The antibody Fv covered a largely helical surface of a PadR-like family transcriptional regulator from Chloroflexota. Its heavy chain lay across a helix bearing both charged and nonpolar side chains, and its light chain reached a neighbouring helix and loop. All structures and outcomes described here were predicted by a model, and none was checked by experiment.

Target sequence: MNTSDLTTLSTELALLGFVHQQPTYGYDIYRRLTETPELRLIWRIKQSRLYALLARLEEAGLLHATLEPQDGRPPRKVYSLTAAGESAFSRWLVQPVQLPREMRLEFMLKLYFAQQEAGAAARLVAGQQAVCARWLATQAGDEAASPYVRAVRRYRRGHIEAIRAWLATLVDDPVMAGAANSIPQPQ

Starting design: VH: EVQLVESGGGLVQPGGSLRLSCAASGFTFSNHEMNWVRQAPGKGLEWVSYISTLRGRSYYADSVKGRFTISRDNAKNSLYLQMNSLRAEDTAVYYCARDPPFADNEPTPLYLDYWGQGTLVTVSS VL: DIVMTQSPLSLPVTPGEPASISCRSSQSLDMLGGKPNLDWYLQKPGQSPQLLIYLVSNRASGVPDRFSGSGSGTDFTLKISRVEAEDVGVYYCMQFKGTYTFGQGTRLEIK

Computed backbone of the complex, before any changes:
């Protein structure tokens, strides 16, 4: 499977998180993205791009849209999840990112929604820790390499080690608390 | 060995109710989304309902919306279908079927990778 | 809803000869960023359905390489290069774009 194709669609899947509880207007999604302090911290998006992404999700069959009449205005789209959309979002939510650079936006979006679902944040973080361990295994140093190669490898390993350290702080962090439930994570 | 075993089928009058069960074993039930699919005698397959695992969200074919309720109990490795206001056209063999497990390192496409043996529901006057 | 139409509905085949089954959708099944969710199932006589092909062309575990799938957009095909007696049954295509729908089935029989 080609992960680069899914990386682009994968960021868009975060938008399903605004729709998964109830049908929602595109403007309400935009307002939540721009007015929610947690989301403003990690994701800036123009309104025109948001609407284009929602249209892509509808075209892909992950959203269903109906038109609602408005007094003296063009009808507006109301989005709801399809069964395919629910499955795509649920799988996306707990699936770790595959590249360290994806920790900045996509993982943070996953964590934002996963903390709202009992057990999902713990599953996401545990999976990300396992992927991080695999990243470190591929960054082993070689003293015979040139000084430039060694410097680059130190930078890459240091970045991954910082991610690992940060993930470890999340395990007992209040951000991990789901609602009233604690759900076992059988694997 | 993966097993999905349906039970609870039988003969019922129109307007009646039945509750189907599907007992799962041999895999981590909570890591799979689940479906009911039915087959009227001599006819083709018709998807009936889907339930997610993390959120328990349910989706239904239009033909059964408002009458059928899918549910799951992950602690008991069980899937259920409550069927109310049954009609003659609901007569079918009912299968439970699972989607692939959630993958840790790549997206998993949707398909029904294992099916139970089915349980017959007959609705007749 | 997306309607899936199979052709033929009945397919008598001489053993050892090829068979081809068509599945057409009422809308494109193309996905942005991947293959369509179009699958094939086989229901042998007296048995429950079993997965044969997923994502248009991937064989499920244990499925012989004489089975192959292809297609895009609205047109999909399942081919059997050499039909064997054990291939008798009803073949269904299914799609997962938004909702889940099956084709009406193709009954493959030995002449």
């Amino acid at each position: 499977m080609n992960t680069s194709d899914l990386t682009t669609l994968s960021t868009e899947l975060a938008l399903l998180g605004f729709v998964h509880q109830q049908p929602t207007y595109g403007y309400d999604i935009y307002r939540r993205l721009t007015e929610t302090p947690e989301l403003r911290l990690i994701w800036r998006i123009k309104q025109s791009r948001l609407y284009a992404l929602l249209a892509r999700l509808e075209e892909a069959g992950l959203l269903h849209a109906t038109l609602e009449p408005q007094d003296g205005r063009p009808p507006r789209k109301v989005y709801s999840l399809t069964a395919a959309g629910e499955s795509a979002f649920s799988r996306w939510l707990v699936q770790p990112v595959q590249l360290p650079r994806e920790m900045r936006l996509e993982f943070m979006l996953k964590l934002y929604f996963a903390q709202q679902e009992a057990g999902a944040a713990a599953r996401l973080v545990a999976g990300q820790q396992a992927v991080c361990a695999r990243w470190l295994a591929t960054q082993a140093g070689d003293e015979a390499a040139s000084p430039y190669v060694r410097a680059v490898r130190r930078y890459r390993r240091g970045h991954i080690e910082a991610i690992r350290a940060w993930l470890a702080t999340l395990v007992d962090d209040p951000v991990m608390a789901g609602a009233a439930n604690s759900i076992p994570q059988p694997q | 060995e993966v097993q999905l075993v349906e039970s609870g089928g039988g003969l019922v009058q129109p307007g009646g109710s039945l509750r189907l069960s599907c007992a799962a074993s041999g895999f981590t039930f909570s890591n799979h989304e689940m479906n009911w699919v039915r087959q009227a005698p001599g006819k083709g397959l018709e998807w009936v309902s889907y339930i997610s695992t993390l959120r328990g969200r349910s989706y239904y074919a239009d033909s059964v919306k408002g009458r059928f309720t899918i549910s799951r109990d992950n602690a008991k490795n069980s899937l259920y279908l409550q069927m109310n206001s049954l009609r003659a056209e609901d007569t079918a063999v009912y299968y439970c079927a699972r989607d692939p497990p959630f993958a840790d390192n790549e997206p998993t496409p949707l398909y029904l990778d294992y099916w139970g043996q089915g349980t017959l529901v007959t609705v007749s006057s | 809803d997306i309607v899936m139409t199979q052709s033929p509905l009945s397919l008598p085949v001489t053993p050892g000869e090829p068979a081809s089954i068509s599945c057409r959708s009422s809308q494109s099944l193309d996905m942005l960023g991947g293959k369509p969710n179009l699958d094939w199932y086989l229901q042998k006589p007296g048995q429950s359905p079993q997965l044969l092909i997923y994502l248009v062309s991937n064989r499920a575990s244990g499925v012989p390489d004489r089975f192959s799938g292809s297609g895009s957009g609205t047109d999909f095909t399942l081919k059997i290069s050499r039909v064997e007696a054990e291939d008798v049954g009803v073949y269904y295509c299914m799609q997962f774009k938004g909702t889940y729908t099956f084709g009406q089935g193709t009954r493959l029989e030995i002449k």

Residues are numbered sequentially along each chain, not by an antibody scheme. Binder residues are marked heavy or light, and unmarked residues belong to the target.

Round 1 combined heavy T28W with light K97L. The threonine had no consistent target contact, whereas the lysine, in CDR-L3, hydrogen-bonded to the E59 backbone and lay against A60 and G61. Predicted affinity decreased sharply, and the starting design remained the current lead. The model could not place the variant reliably. Leucine cannot make the lysine's side-chain hydrogen bond, which may have mattered, although the tryptophan could also have contributed.

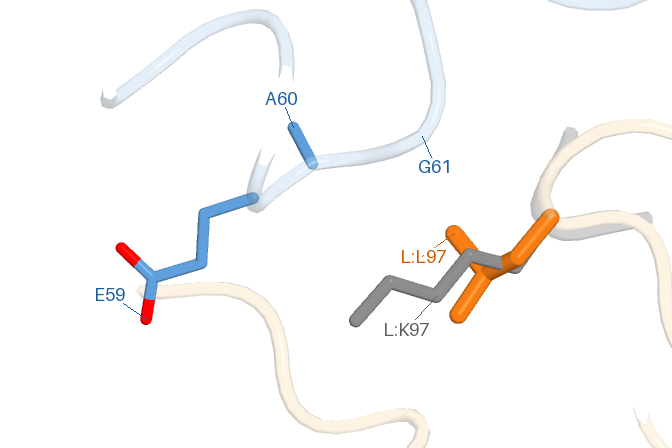
Light K97L is shown beside E59, A60 and G61, with the old side chain gray, the new one orange and target residues blue. Throughout, dashed lines are the polar contacts of just the one model drawn; the discussion ignores those that don't recur across predictions.

Round 2 made two substitutions in CDR-L1, light D30V and light L32I. The aspartate had no stable partner, and the leucine rested against R56. The pair was predicted to be advantageous and was carried into the current lead. Both new side chains contacted L6, light M31 met D5, and the heavy D104 backbone gained a hydrogen bond to Q98. A nonpolar patch around L6 plausibly helped seat this loop near the target's N-terminus.

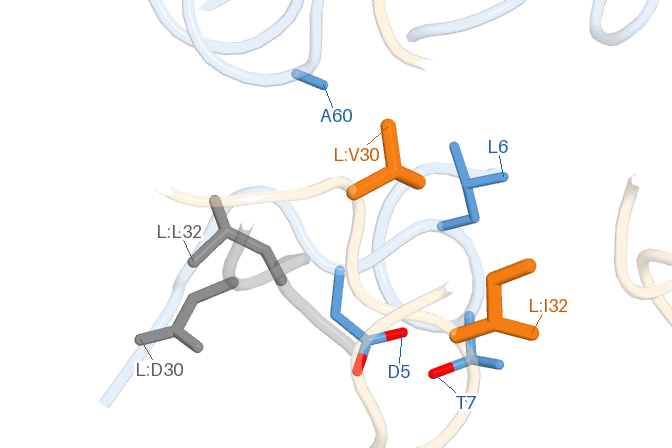
Light D30V and light L32I are shown with D5, L6, T7 and A60.

Round 3 introduced heavy Y50P and heavy S52R in CDR-H2. The tyrosine covered A83, E86 and S87 and hydrogen-bonded to the S87 backbone, while the serine hydrogen-bonded to E86. By the model, this variant was far less likely to bind, and it was dropped. No dependable binding geometry emerged. Proline removed the aromatic ring and may have distorted the backbone, and arginine was probably too large for the serine's space.

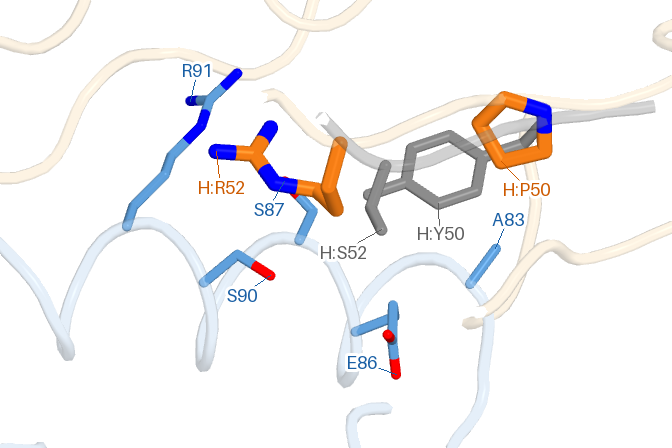
Heavy Y50P and heavy S52R are shown with A83, E86, S87, S90 and R91.

Round 4 tested heavy R55L and heavy F102L. The arginine formed salt bridges with E86 and E117 and touched F89; the phenylalanine, in CDR-H3, lay across S90, R91, V94 and R123. Predicted affinity decreased, so neither was kept. Heavy L55 contacted H20, F89, S90, L93 and E117 but could not pair with their acidic groups, and heavy L102 retained only R91 and R123. CDR-H3 also lost backbone hydrogen bonds to Q95 and Q98. The new packing apparently failed to offset these losses.

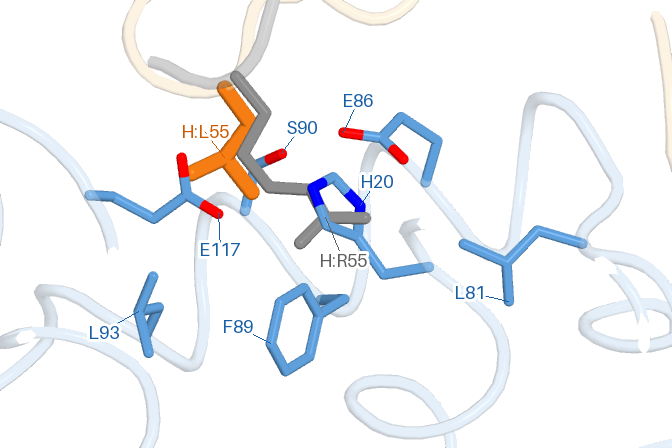
Heavy R55L is shown among H20, E86, F89, S90, L93 and E117.

Round 5 paired heavy R57N with light G98V. The arginine leaned on E86, and the glycine made backbone-to-backbone hydrogen bonds with G61, A83 and A84. The combination was predicted to be severely damaging and was discarded. Its placement on the target was uncertain, but so close an approach between backbones probably left little room for a branched valine.

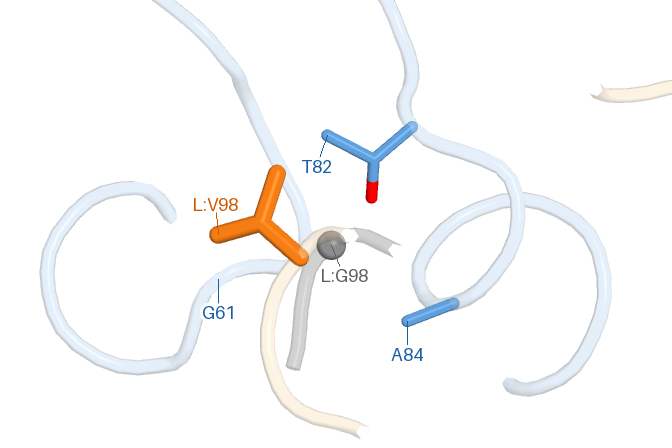
Light G98V is shown with G61, T82 and A84.

In round 6, heavy F102Y added a hydroxyl to the ring spanning S90, R91, V94 and R123, and light G33L replaced a glycine whose backbone hydrogen-bonded to D5. The model judged the variant less likely to bind than the current lead. Both positions kept their contacts, and the leucine added T7. Elsewhere, heavy R57 gained H20, while heavy R55 lost F89 and its salt bridge to E86. The cost may therefore have been indirect, since the local contacts did not explain it.

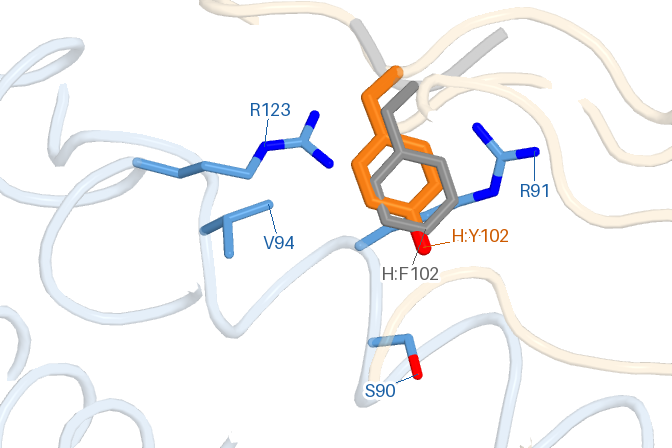
Heavy F102Y is shown against S90, R91, V94 and R123.

Round 7 brought heavy E33K together with heavy P101A. The glutamate, in CDR-H1, hydrogen-bonded to S87 and formed a salt bridge with R91, which also bonded to the proline's backbone. A large decrease in predicted affinity left the current lead in place. The model found no convincing complex. Lysine may have repelled R91, and alanine may have loosened the backbone that held it.

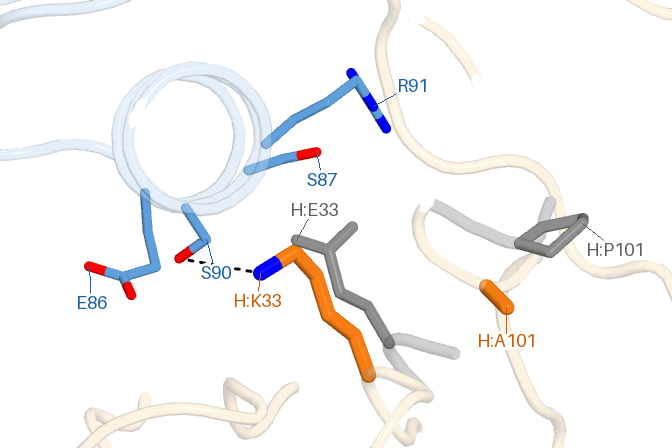
Heavy E33K and heavy P101A are shown with E86, S87, S90 and R91.

Round 8 applied heavy Y50H and heavy P101D, changing the tyrosine over A83, E86 and S87 and the proline bonded to R91. These substitutions were predicted to be strongly damaging and were not retained. The histidine touched only A83, although the aspartate preserved the backbone bond. Heavy E33 lost its salt bridge to R91, as did heavy R55 to E86. The smaller ring probably supported the helix less well, but its effect could not be separated from the loss of proline.

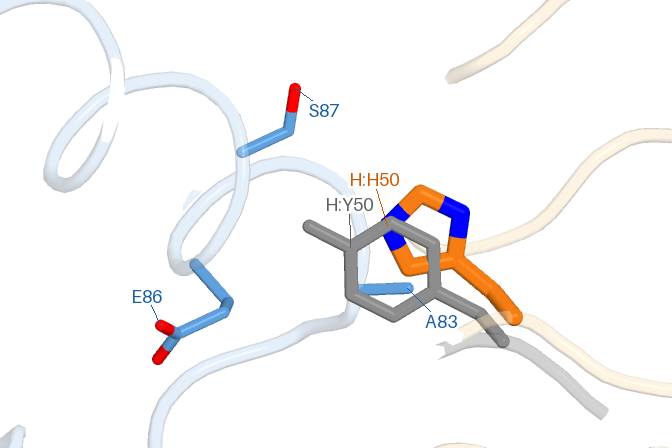
Heavy Y50H is shown with A83, E86 and S87.

Round 9 comprised heavy S52N and light F96I. The serine hydrogen-bonded to E86, and the phenylalanine covered A83 and A84. Binding became much less likely, by the model, and the pair was set aside. The binder shifted: the asparagine still touched E86 but bonded to S90, the isoleucine only grazed A84, and heavy Y50 lost its hydrogen bond to S87. The original side chains seemed to fit this helix more closely.

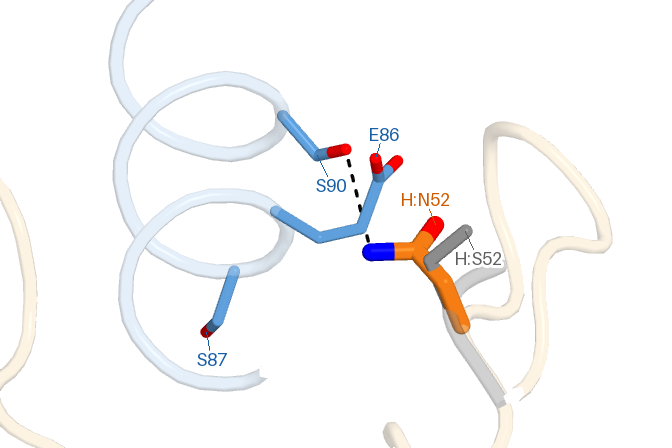
Heavy S52N is shown with E86, S87 and S90.

Round 10 joined heavy E33D to light M31F. The glutamate engaged S87 and R91, while the methionine contacted N2 and D5 and shared a backbone hydrogen bond with L6. Predicted affinity increased, and this variant became the current lead. The phenylalanine kept the methionine's contacts and added a backbone bond to S4, and heavy L54 gained S90 and L93. The shorter aspartate only brushed S87, S90 and R91, so the salt bridge appeared dispensable. Closer packing elsewhere may have explained the gain, though neither substitution was tested alone.

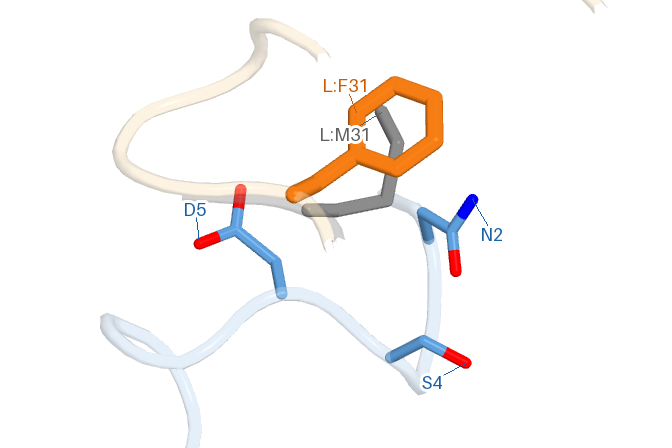
Light M31F is shown with N2, S4 and D5.

Round 11 examined heavy L54Y and heavy P100T. The leucine sat among S90, L93, V94 and A120, and the proline's backbone bonded to R91. The changes were predicted to be damaging and were left out. Threonine added a side-chain hydrogen bond to R91, but tyrosine gave up S90 and L93 while reaching G119. Heavy Y50 also lost A83, and heavy F102 lost R123. Disturbed packing may have outweighed the added polar contacts.

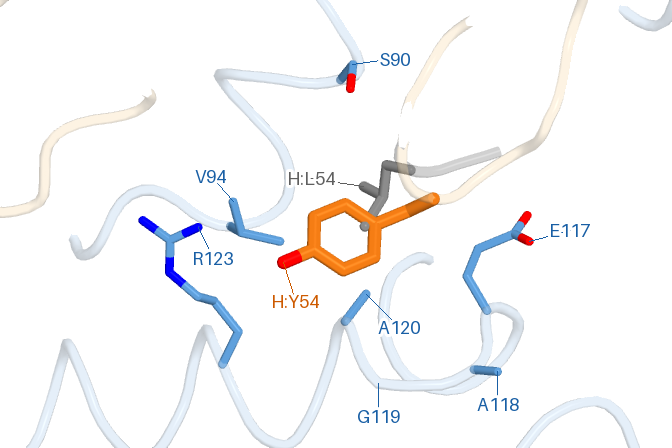
Heavy L54Y is shown with S90, V94, G119, A120 and R123.

In round 12, heavy Y50A removed the ring over A83, E86 and S87, and heavy A103V enlarged a residue whose backbone bonded to Q95. Predicted affinity fell steeply, and the current lead stood. The modelled complex was too uncertain to interpret. As in rounds 3 and 8, losing the tyrosine was a likely cause, though it was always accompanied by another substitution.

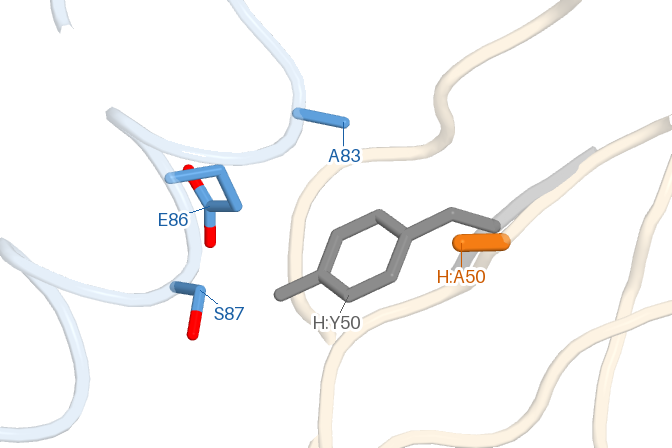
Heavy Y50A is shown with A83, E86 and S87.

Round 13 combined heavy F102Y with heavy D104W. The phenylalanine spanned S90, R91, V94 and R123, and the aspartate touched P96. This variant was less likely to bind, by the model, and was not adopted. Tyrosine kept the ring's contacts and tryptophan extended to V131 and R134, yet heavy A103 lost Q95, heavy P107 lost T7 and light V30 lost L6. The extra reach may have displaced the loops; a cost from the tyrosine would also be consistent with round 6.

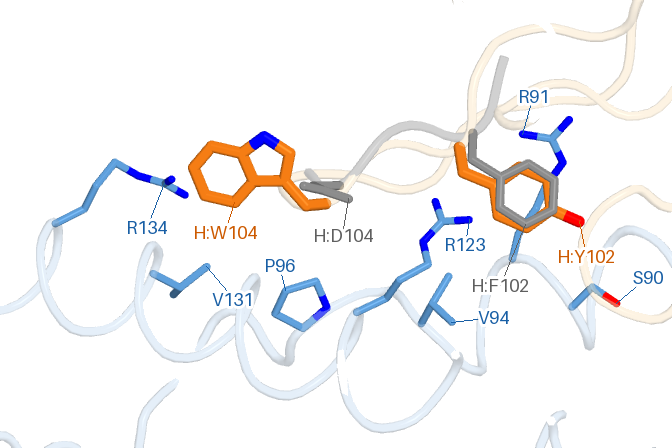
Heavy F102Y and heavy D104W are shown with R91, V94, P96, R123, V131 and R134.

Round 14 introduced heavy A103L and light I32W, where the alanine's backbone bonded to Q95 and the isoleucine contacted L6. The pair was predicted to be highly damaging and was rejected. Leucine kept the backbone bond, tryptophan exchanged L6 for L9, L13 and L62, and heavy P107 lost T7. Excess bulk at either position was a possible reason, but the contacts did not clearly account for so large an effect.

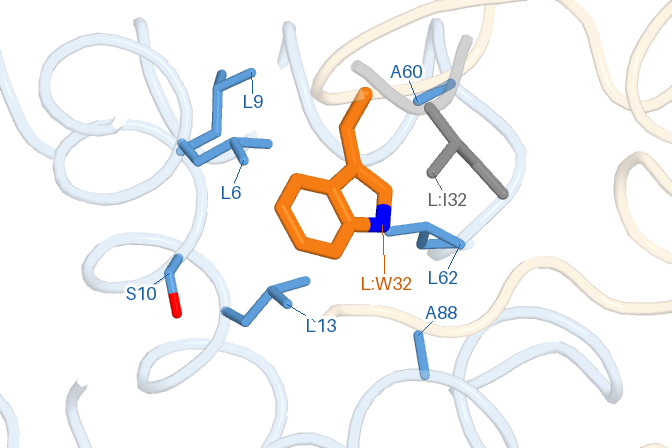
Light I32W is shown with L6, L9, L13 and L62.

The best design overall came from round 10 and carried heavy E33D, light D30V, light M31F and light L32I. Its interface was confidently modelled, and its predicted affinity was far above that of the starting design.

Final design: VH: EVQLVESGGGLVQPGGSLRLSCAASGFTFSNHDMNWVRQAPGKGLEWVSYISTLRGRSYYADSVKGRFTISRDNAKNSLYLQMNSLRAEDTAVYYCARDPPFADNEPTPLYLDYWGQGTLVTVSS VL: DIVMTQSPLSLPVTPGEPASISCRSSQSLVFIGGKPNLDWYLQKPGQSPQLLIYLVSNRASGVPDRFSGSGSGTDFTLKISRVEAEDVGVYYCMQFKGTYTFGQGTRLEIK

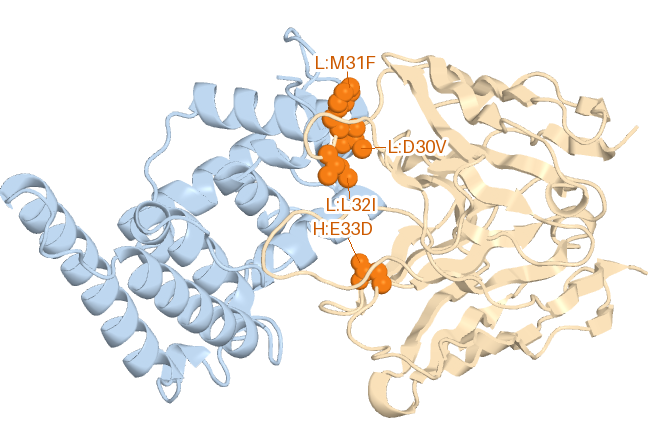
The final complex is shown with the target pale blue, the binder pale orange and the side chains that differ from the start as orange spheres.

Taken together, the predictions favored a close fit along the target helix from A83 to V94, although paired substitutions left each individual preference an inference. That fit used aromatic rings at heavy Y50, heavy F102 and light F96, an aliphatic side chain at heavy L54, and a small hydrogen-bond donor at heavy S52 with a positive charge at heavy R55 to meet E86. R91 was held by the backbones of heavy P100 and heavy P101, with a short acidic residue accommodated at heavy 33. The light chain was best served by nonpolar residues at positions 30 to 32 against the target's N-terminal segment, and by light K97 and light G98 for hydrogen bonds to the target backbone. The predictions argued against a positive charge at heavy 33, replacing those rings or prolines, and adding bulk at heavy 52, heavy 54, heavy 103, light 32 or light 98, even where a larger side chain reached new target residues.